Client: Which surface does this nanobody cover on its target, a pyridoxamine 5'-phosphate oxidase-related FMN-binding protein from Actinomycetota?

Target: MRDEVRAVLEEPLAQELMAAAIPARLAYTALDGTPRVVPMGYAWTGSALVMATVAKAPKVRALRANPTVALTVDTNEQPPHMLLVRGTTEIEIVDGVPEVFLDGARKLVRPEAWDGFEEGVRALYDRMAVLTVTPTWARLYDFTSRVPDVIAKQAAARGL

Starting nanobody: EVQLVESGGGLVKPGGSLRLSCAASGFLISAVVLAWFRQAPGKEREFVSAININDITKYADSVKGRFTISRDNAKNSLYLQMNSLRAEDTAVYYCAASLDFLFPGEEEEDYYYWGQGTLVTVSS

The predicted pose of the binder on its target:
């Protein structure tokens, strides 16, 4: 991972976004050449975004054919914060349910639903694909200090 | 063996209601996203509704406000309550399960397990 990409991802806001209960919106190219975007649970390792899905998922075959991806992690709140990442994906098929899958899901599954979810996943899935995204490009947008004047004027006029 | 079995289809007059059921076996619905699709004669199968493990729901615009998706983890079953039915709702309705747990796409290829379908006919 290049130093400028690492510097973006190591910023406090980027780390805060990746720790929050916000899925990554993963964009990839399907086998038919058209784009797809799906929410994914993930874990940040200090050098990669690691995801897991079932080994049979269509995205696994698509990513073998074209490992290039983009993803976002962003808030729905005002002011918005956004992390944009581009990278390349490596795939490893593993037996059972890897801890990285459960770690990524833990942020996104309601606490009261967790035991049923974990039991169901472990009973259903005998193999999973671990997707390791190495960032090659990243941008962090903090609109707290960078709201364009035209947007600020419109919000003030509407009492926002 | 993973199975999804739909029931509750039938003939209904415009403005009427039906409740579809989908019984799952061989897996726990608590771990997956579940959806309803439908296929009218001579048309492609289209997305109707989905529900994730957190009970977050999505609806096709054509059915919003009229259809309600729900699930019962204790009965391992998915439901579709269809109200204010119209002639254009006539189709075979399919239950489907995704192997992902979050928000699936609205495409057939995002779903891996499918039921046999149940016919809904809305006719005077």
């Amino acid at each position: 991972m290049r130093d400028e990409v690492r510097a973006v991802l190591e910023e406090p806001l980027a780390q805060e976004l990746m720790a929050a209960a916000i899925p990554a919106r993963l964009a990839y190219t399907a086998l038919d050449g058209t784009p797809r975007v799906v929410p994914m649970g993930y874990a940040w390792t200090g050098s990669a975004l690691v995801m897991a899905t079932v080994a049979k998922a269509p995205k696994v075959r698509a990513l073998r054919a074209n490992p290039t991806v983009a993803l976002t992690v962003d808030t729905n709140e005002q002011p918005p914060h956004m992390l944009l990442v581009r990278g390349t994906t490596e795939i490893e098929i593993v037996d059972g349910v890897p801890e990285v899958f459960l770690d990524g899901a833990r942020k996104l599954v309601r606490p009261e639903a967790w035991d049923g979810f974990e039991e169901g996943v472990r009973a259903l899935y005998d193999r999973m694909a671990v997707l390791t995204v190495t960032p090659t490009w990243a941008r962090l947008y903090d609109f707290t200090s960078r709201v364009p004047d035209v947007i600020a004027k419109q919000a003030a006029a509407r009492g926002l | 063996e993973v199975q999804l079995v739909e029931s509750g289809g039938g003939l209904v007059k415009p403005g009427g209601s039906l409740r579809l059921s989908c019984a799952a076996s061989g897996f726990l619905i608590s771990a997956v996203v579940l959806a309803w699709f439908r296929q009218a004669p001579g048309k492609e199968r289209e997305f109707v509704s989905a529900i994730n493990i957190n009970d977050i729901t999505k609806y096709a615009d054509s059915v919003k406000g009229r259809f309600t998706i729900s699930r019962d983890n204790a009965k391992n079953s998915l439901y579709l309550q269809m109200n204010s039915l119209r002639a254009e709702d006539t189709a075979v309705y399919y239950c489907a399960a995704s192997l992902d747990f979050l928000f699936p796409g609205e495409e057939e290829e995002d779903y891996y397990y499918w039921g046999q379908g149940t016919l809904v006919t809305v006719s005077s």

Consultant: It covers a largely nonpolar helical patch and the neighboring strands and loops. Every structure and binding effect described here is computed, not measured. Numbering is sequential along each chain, with no antibody scheme.

Client: What does the first trial, I53->V, do?

Consultant: In the binder's CDR2, I53 rests against target V109 and F117. Predicted affinity increases sharply, making this variant the current lead. Valine keeps the F117 contact, and binder N54 gains a backbone hydrogen bond to target R110. The smaller side chain may let the loop settle closer.

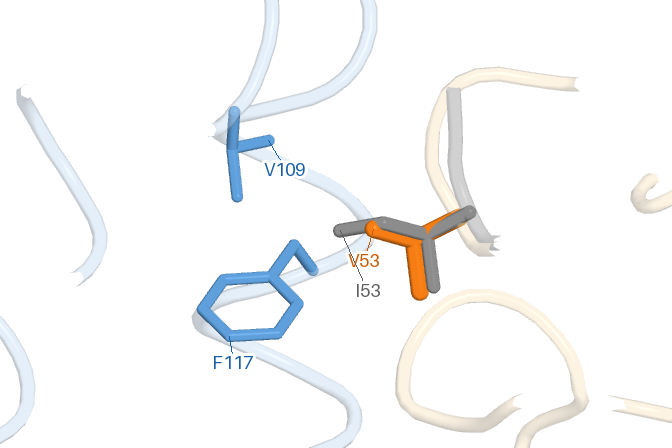
I53->V beside target V109 and F117, with the old side chain gray, the new one orange and target residues blue. The close-ups each come from a single predicted structure, whose polar contacts are dashed; only those that persist from model to model count as bonds in the text.

Client: And L99->D, in CDR3?

Consultant: L99 contacts target V54, L124 and Y125, with a backbone hydrogen bond to Y125. Predicted binding is essentially unchanged, so leucine stays. Aspartate retains that bond and the V54 contact, while binder F103 picks up target P23. The backbone may matter more here than the greasy side chain.

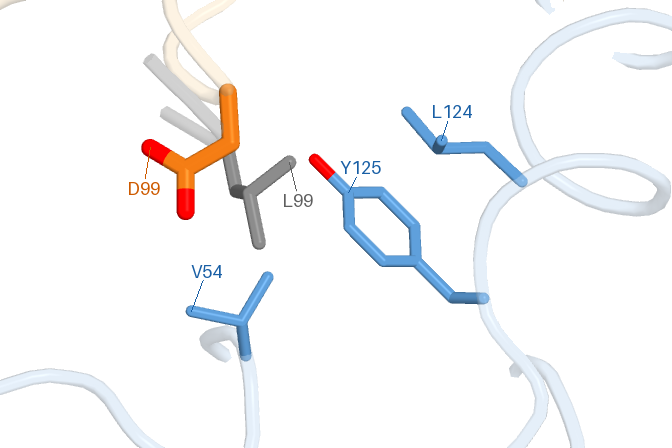
L99->D with target V54, L124 and Y125.

Client: How does A31->V fare?

Consultant: This CDR1 alanine lies against target G120 and V121. The mutation is strongly disfavored by the calculation and is dropped. Valine adds target F117, but binder L28 loses its packing and binder S30 its hydrogen bond. Extra bulk probably pushes CDR1 off the helix.

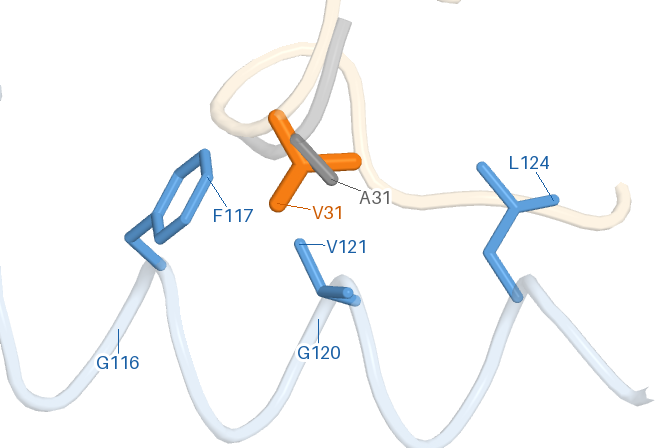
A31->V among target F117, G120 and V121.

Client: What about Y112->R?

Consultant: Y112, in CDR3, leans on target P58. The variant comes out level in the prediction, and the current lead stands. Arginine only grazes target V54, suggesting that the tyrosine contact contributes little.

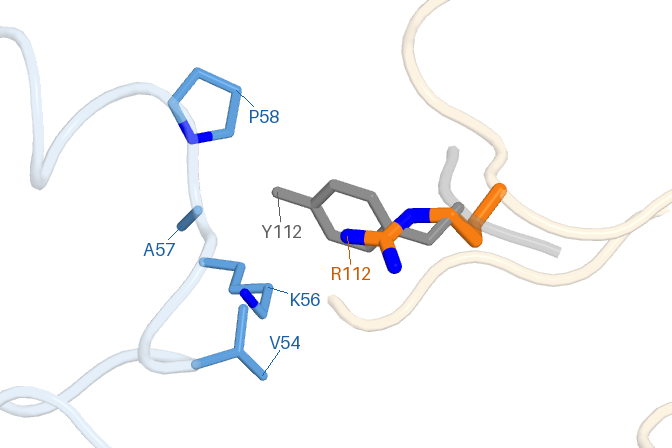
Y112->R near target V54 and P58.

Client: What happens with S30->R?

Consultant: S30, in CDR1, sits against target G116 and hydrogen-bonds to its backbone. Predicted affinity decreases, so serine remains. Arginine still touches G116 but loses the bond, which likely depends on a short polar side chain.

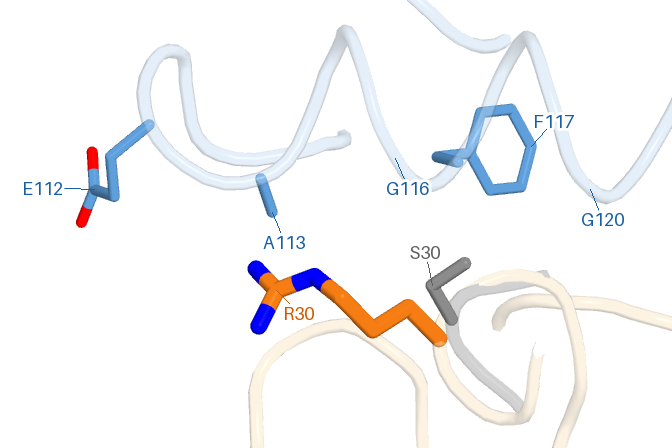
S30->R beside target A113, G116 and F117.

Client: And S30->Y + V32->M?

Consultant: S30 has that bond to target G116, while nearby binder V32 just brushes target L124 and Y125. The pair comes out behind in the prediction and is set aside. Methionine packs against L124, but tyrosine lacks serine's bond. Binder A31 also loses target V121, and binder N54 its backbone bond to target R110. The missing serine hydroxyl may again matter, though neither mutation is isolated.

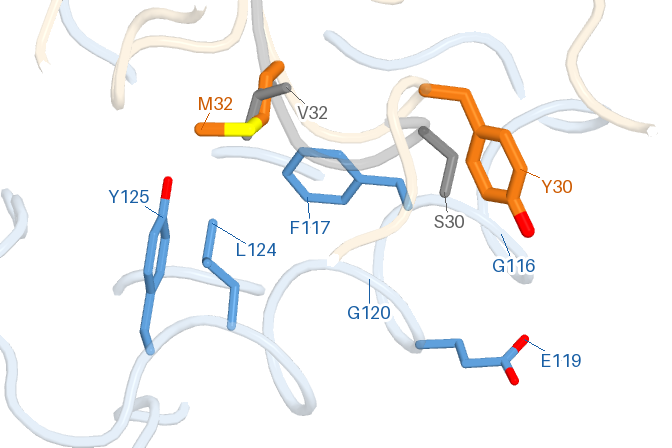
S30->Y + V32->M with target G116, L124 and Y125.

Client: What does L28->D do?

Consultant: L28, in CDR1, covers target E119 and G120. Predicted binding is greatly reduced, and leucine is retained. The nanobody can no longer be placed reliably on the target. Plausibly, aspartate both removes nonpolar packing and repels E119.

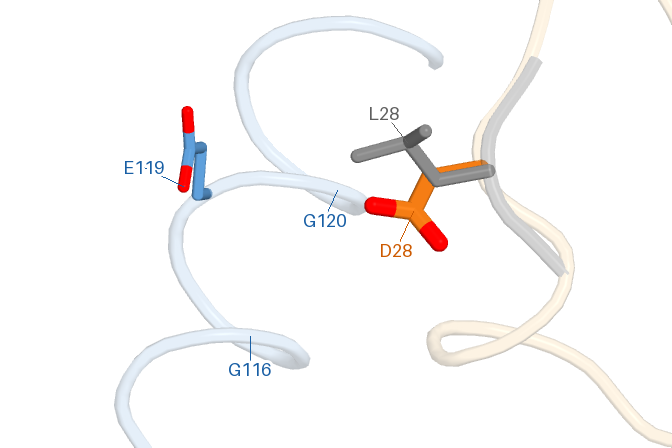
L28->D beside target E119 and G120.

Client: How about I56->D?

Consultant: I56, in CDR2, makes only glancing contact with target R110. This mutation is expected to help, and it joins the current lead. Aspartate forms a salt bridge with R110, and binder F103 gains target P23. A negative charge probably suits the arginine's surroundings better than a hydrocarbon does.

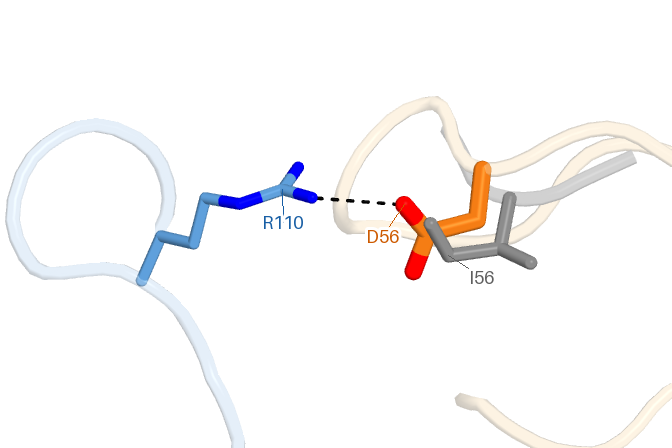
I56->D next to target R110.

Client: What comes of A31->D + L99->A?

Consultant: A31 faces target G120 and V121; L99 touches target V54 and Y125 and has its backbone bond. Predicted affinity decreases steeply, so neither is kept. The modelled placement is too uncertain to read contacts from. Given the valine result, I suspect the larger, charged residue at binder position 31, but the alanine could contribute.

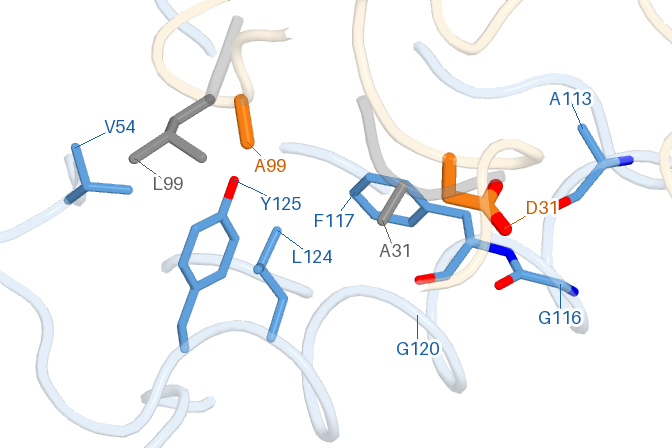
A31->D + L99->A laid onto the earlier design's pose, with target V54, G120 and Y125.

Client: And Y112->L?

Consultant: In the current lead, Y112 only skims target V54, K56, A57 and P58. The calculation has no real preference, so the mutation is not adopted. Leucine finds no lasting contact, consistent with a peripheral position.

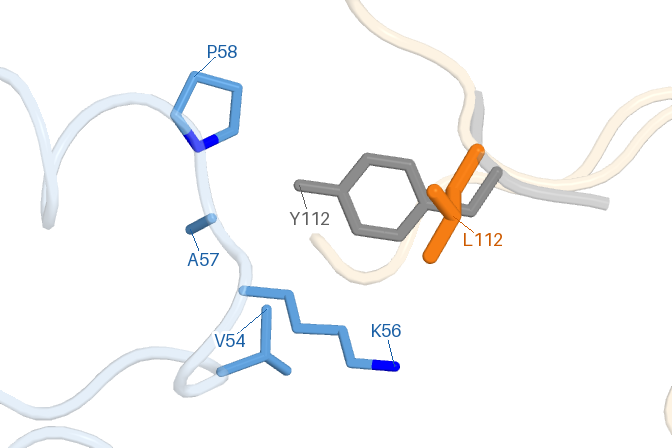
Y112->L near target V54, K56, A57 and P58.

Client: What about D56->E + F101->Y?

Consultant: D56 pairs with target R110, and the binder's F101, in CDR3, nestles among target F101, A105, V109 and F117. Predicted binding is improved, and both mutations carry forward. Tyrosine keeps the same neighbors, whereas glutamate has no stable partner. These contacts don't explain the gain, and neither mutation can take sole credit.

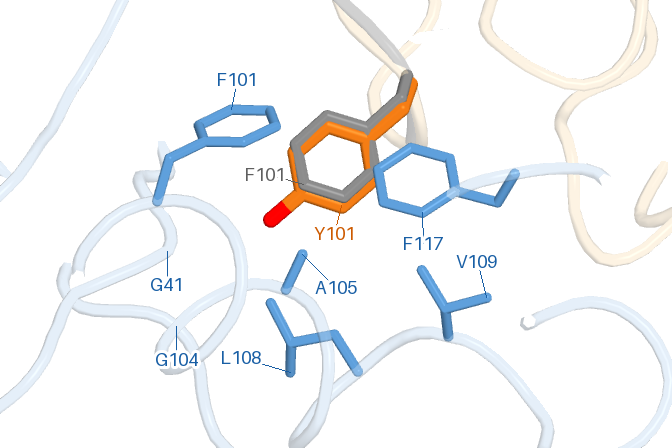
Binder F101->Y among target F101, A105, V109 and F117.

Client: How does S30->L + A31->F do?

Consultant: S30 bonds to target G116, and A31 fits against target G120 and V121. The pair is expected to hurt badly and is discarded. Leucine hardly reaches target A113, while phenylalanine meets target G116, F117 and G120. The nanobody shifts, gaining contacts that include a salt bridge from binder D100 to target K59, but losing the serine bond and binder L28's packing. Crowding against the helix is the likely cause.

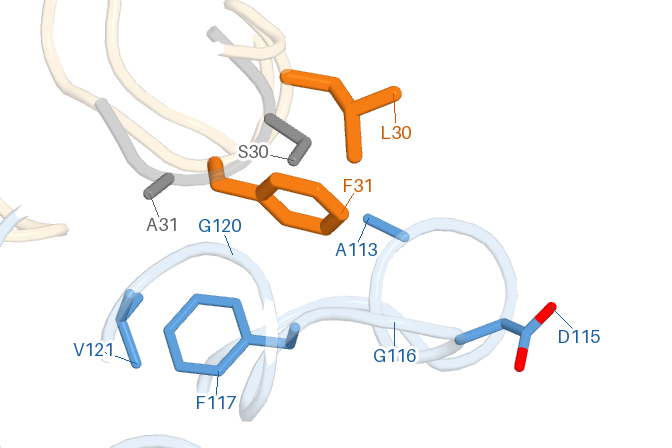
S30->L + A31->F with target A113, G116, F117 and G120.

Client: What if L99->D + Y112->R are combined?

Consultant: L99 still contacts target V54 and Y125, and Y112 lightly touches target V54 and A57. Together they come out ahead in the prediction and enter the current lead. Aspartate preserves the packing and backbone bond and adds a hydrogen bond to Y125; arginine has no consistent contact. The new bond may help, but each mutation alone is neutral in an earlier lead, so the gain could depend on their pairing or on the intervening changes.

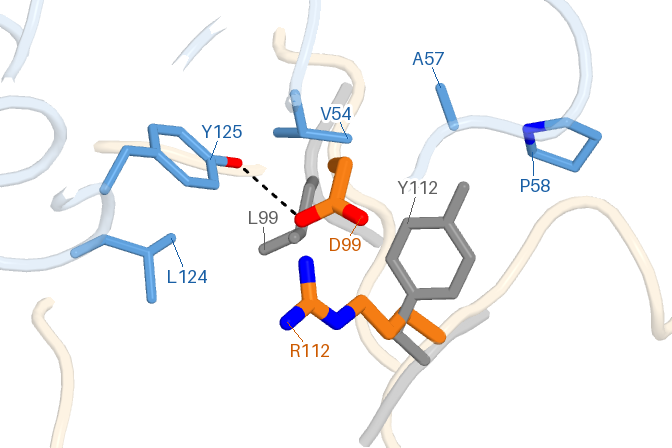
L99->D + Y112->R with target V54, A57 and Y125.

Client: And Y101->R + F103->Y?

Consultant: Y101 occupies the pocket of target F101, A105, V109 and F117, while binder F103 lies on target P23 and P39. The calculation heavily disfavors this pair, leaving the current lead in place. Arginine makes no steady contact, the new tyrosine keeps only P39, and binder D99 loses target V54 and its added bond to target Y125. Replacing a ring with a charge at a nonpolar pocket seems the main cost, though the trial doesn't separate the mutations.

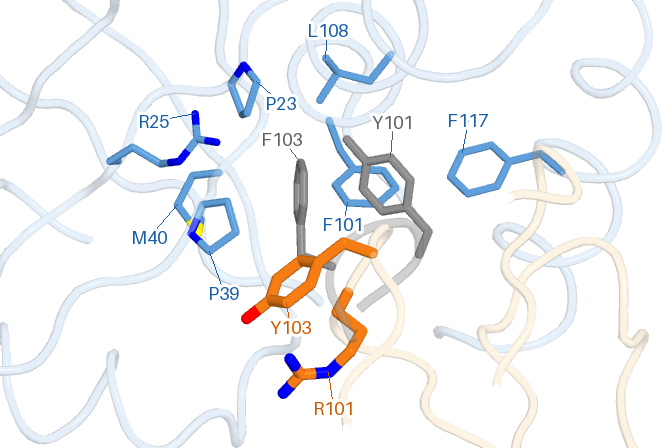
Y101->R + F103->Y with target P23, P39, F101 and F117.

Client: What does D55->E do?

Consultant: D55, in CDR2, forms a salt bridge with target R110. Predicted affinity holds about steady, and aspartate stays. Glutamate only brushes R110, so the exact bridge may be dispensable while a negative charge remains nearby.

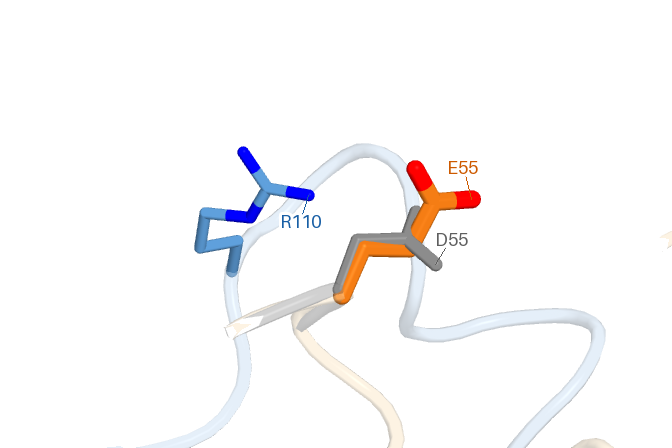
D55->E next to target R110.

Client: Which design ranks best overall?

Consultant: The one carrying I53->V + I56->E + L99->D + F101->Y + Y112->R, which comes out far ahead of the start in the prediction.

Its sequence: EVQLVESGGGLVKPGGSLRLSCAASGFLISAVVLAWFRQAPGKEREFVSAINVNDETKYADSVKGRFTISRDNAKNSLYLQMNSLRAEDTAVYYCAASDDYLFPGEEEEDYRYWGQGTLVTVSS

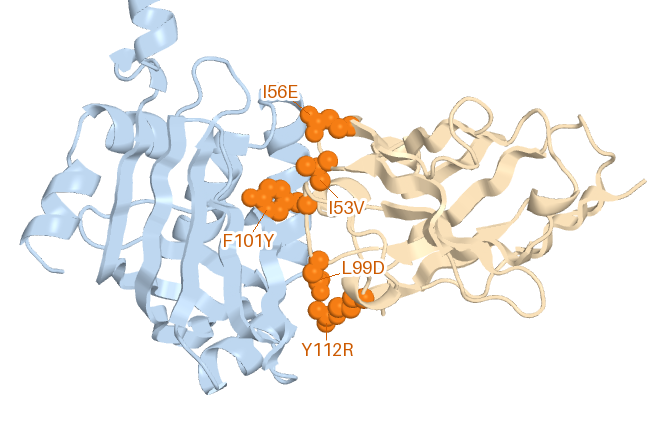
The whole final complex, with the target pale blue, the binder pale orange and side chains that differ from the start as orange spheres.

Client: So what does this target want from a binder?

Consultant: In CDR1, the predictions favor a close fit to the helix bearing target G116 and G120, where glycines leave the backbone exposed. That means nonpolar leucine at binder position 28, hydrogen-bonding serine at 30 and tiny alanine at 31.

In CDR2, they favor compact valine at 53 against target V109 and F117, binder N54 bonding to the backbone of target L108 and R110, and acidic residues at binder 55 and 56, although only 55 ends up bridging to R110.

In CDR3, they favor an aromatic ring at binder 101 in the nonpolar pocket, flanked by binder L102 on target L108 and binder F103 on target P23 and P39. Binder position 99 accepts leucine or aspartate, both keeping the backbone bond to target Y125, and binder 112 tolerates varied side chains.

The predictions argue against bulk at binder 30 or 31, a negative charge at 28 and, probably, arginine at 101. Extra contacts are not expected to pay if they dislodge CDR1.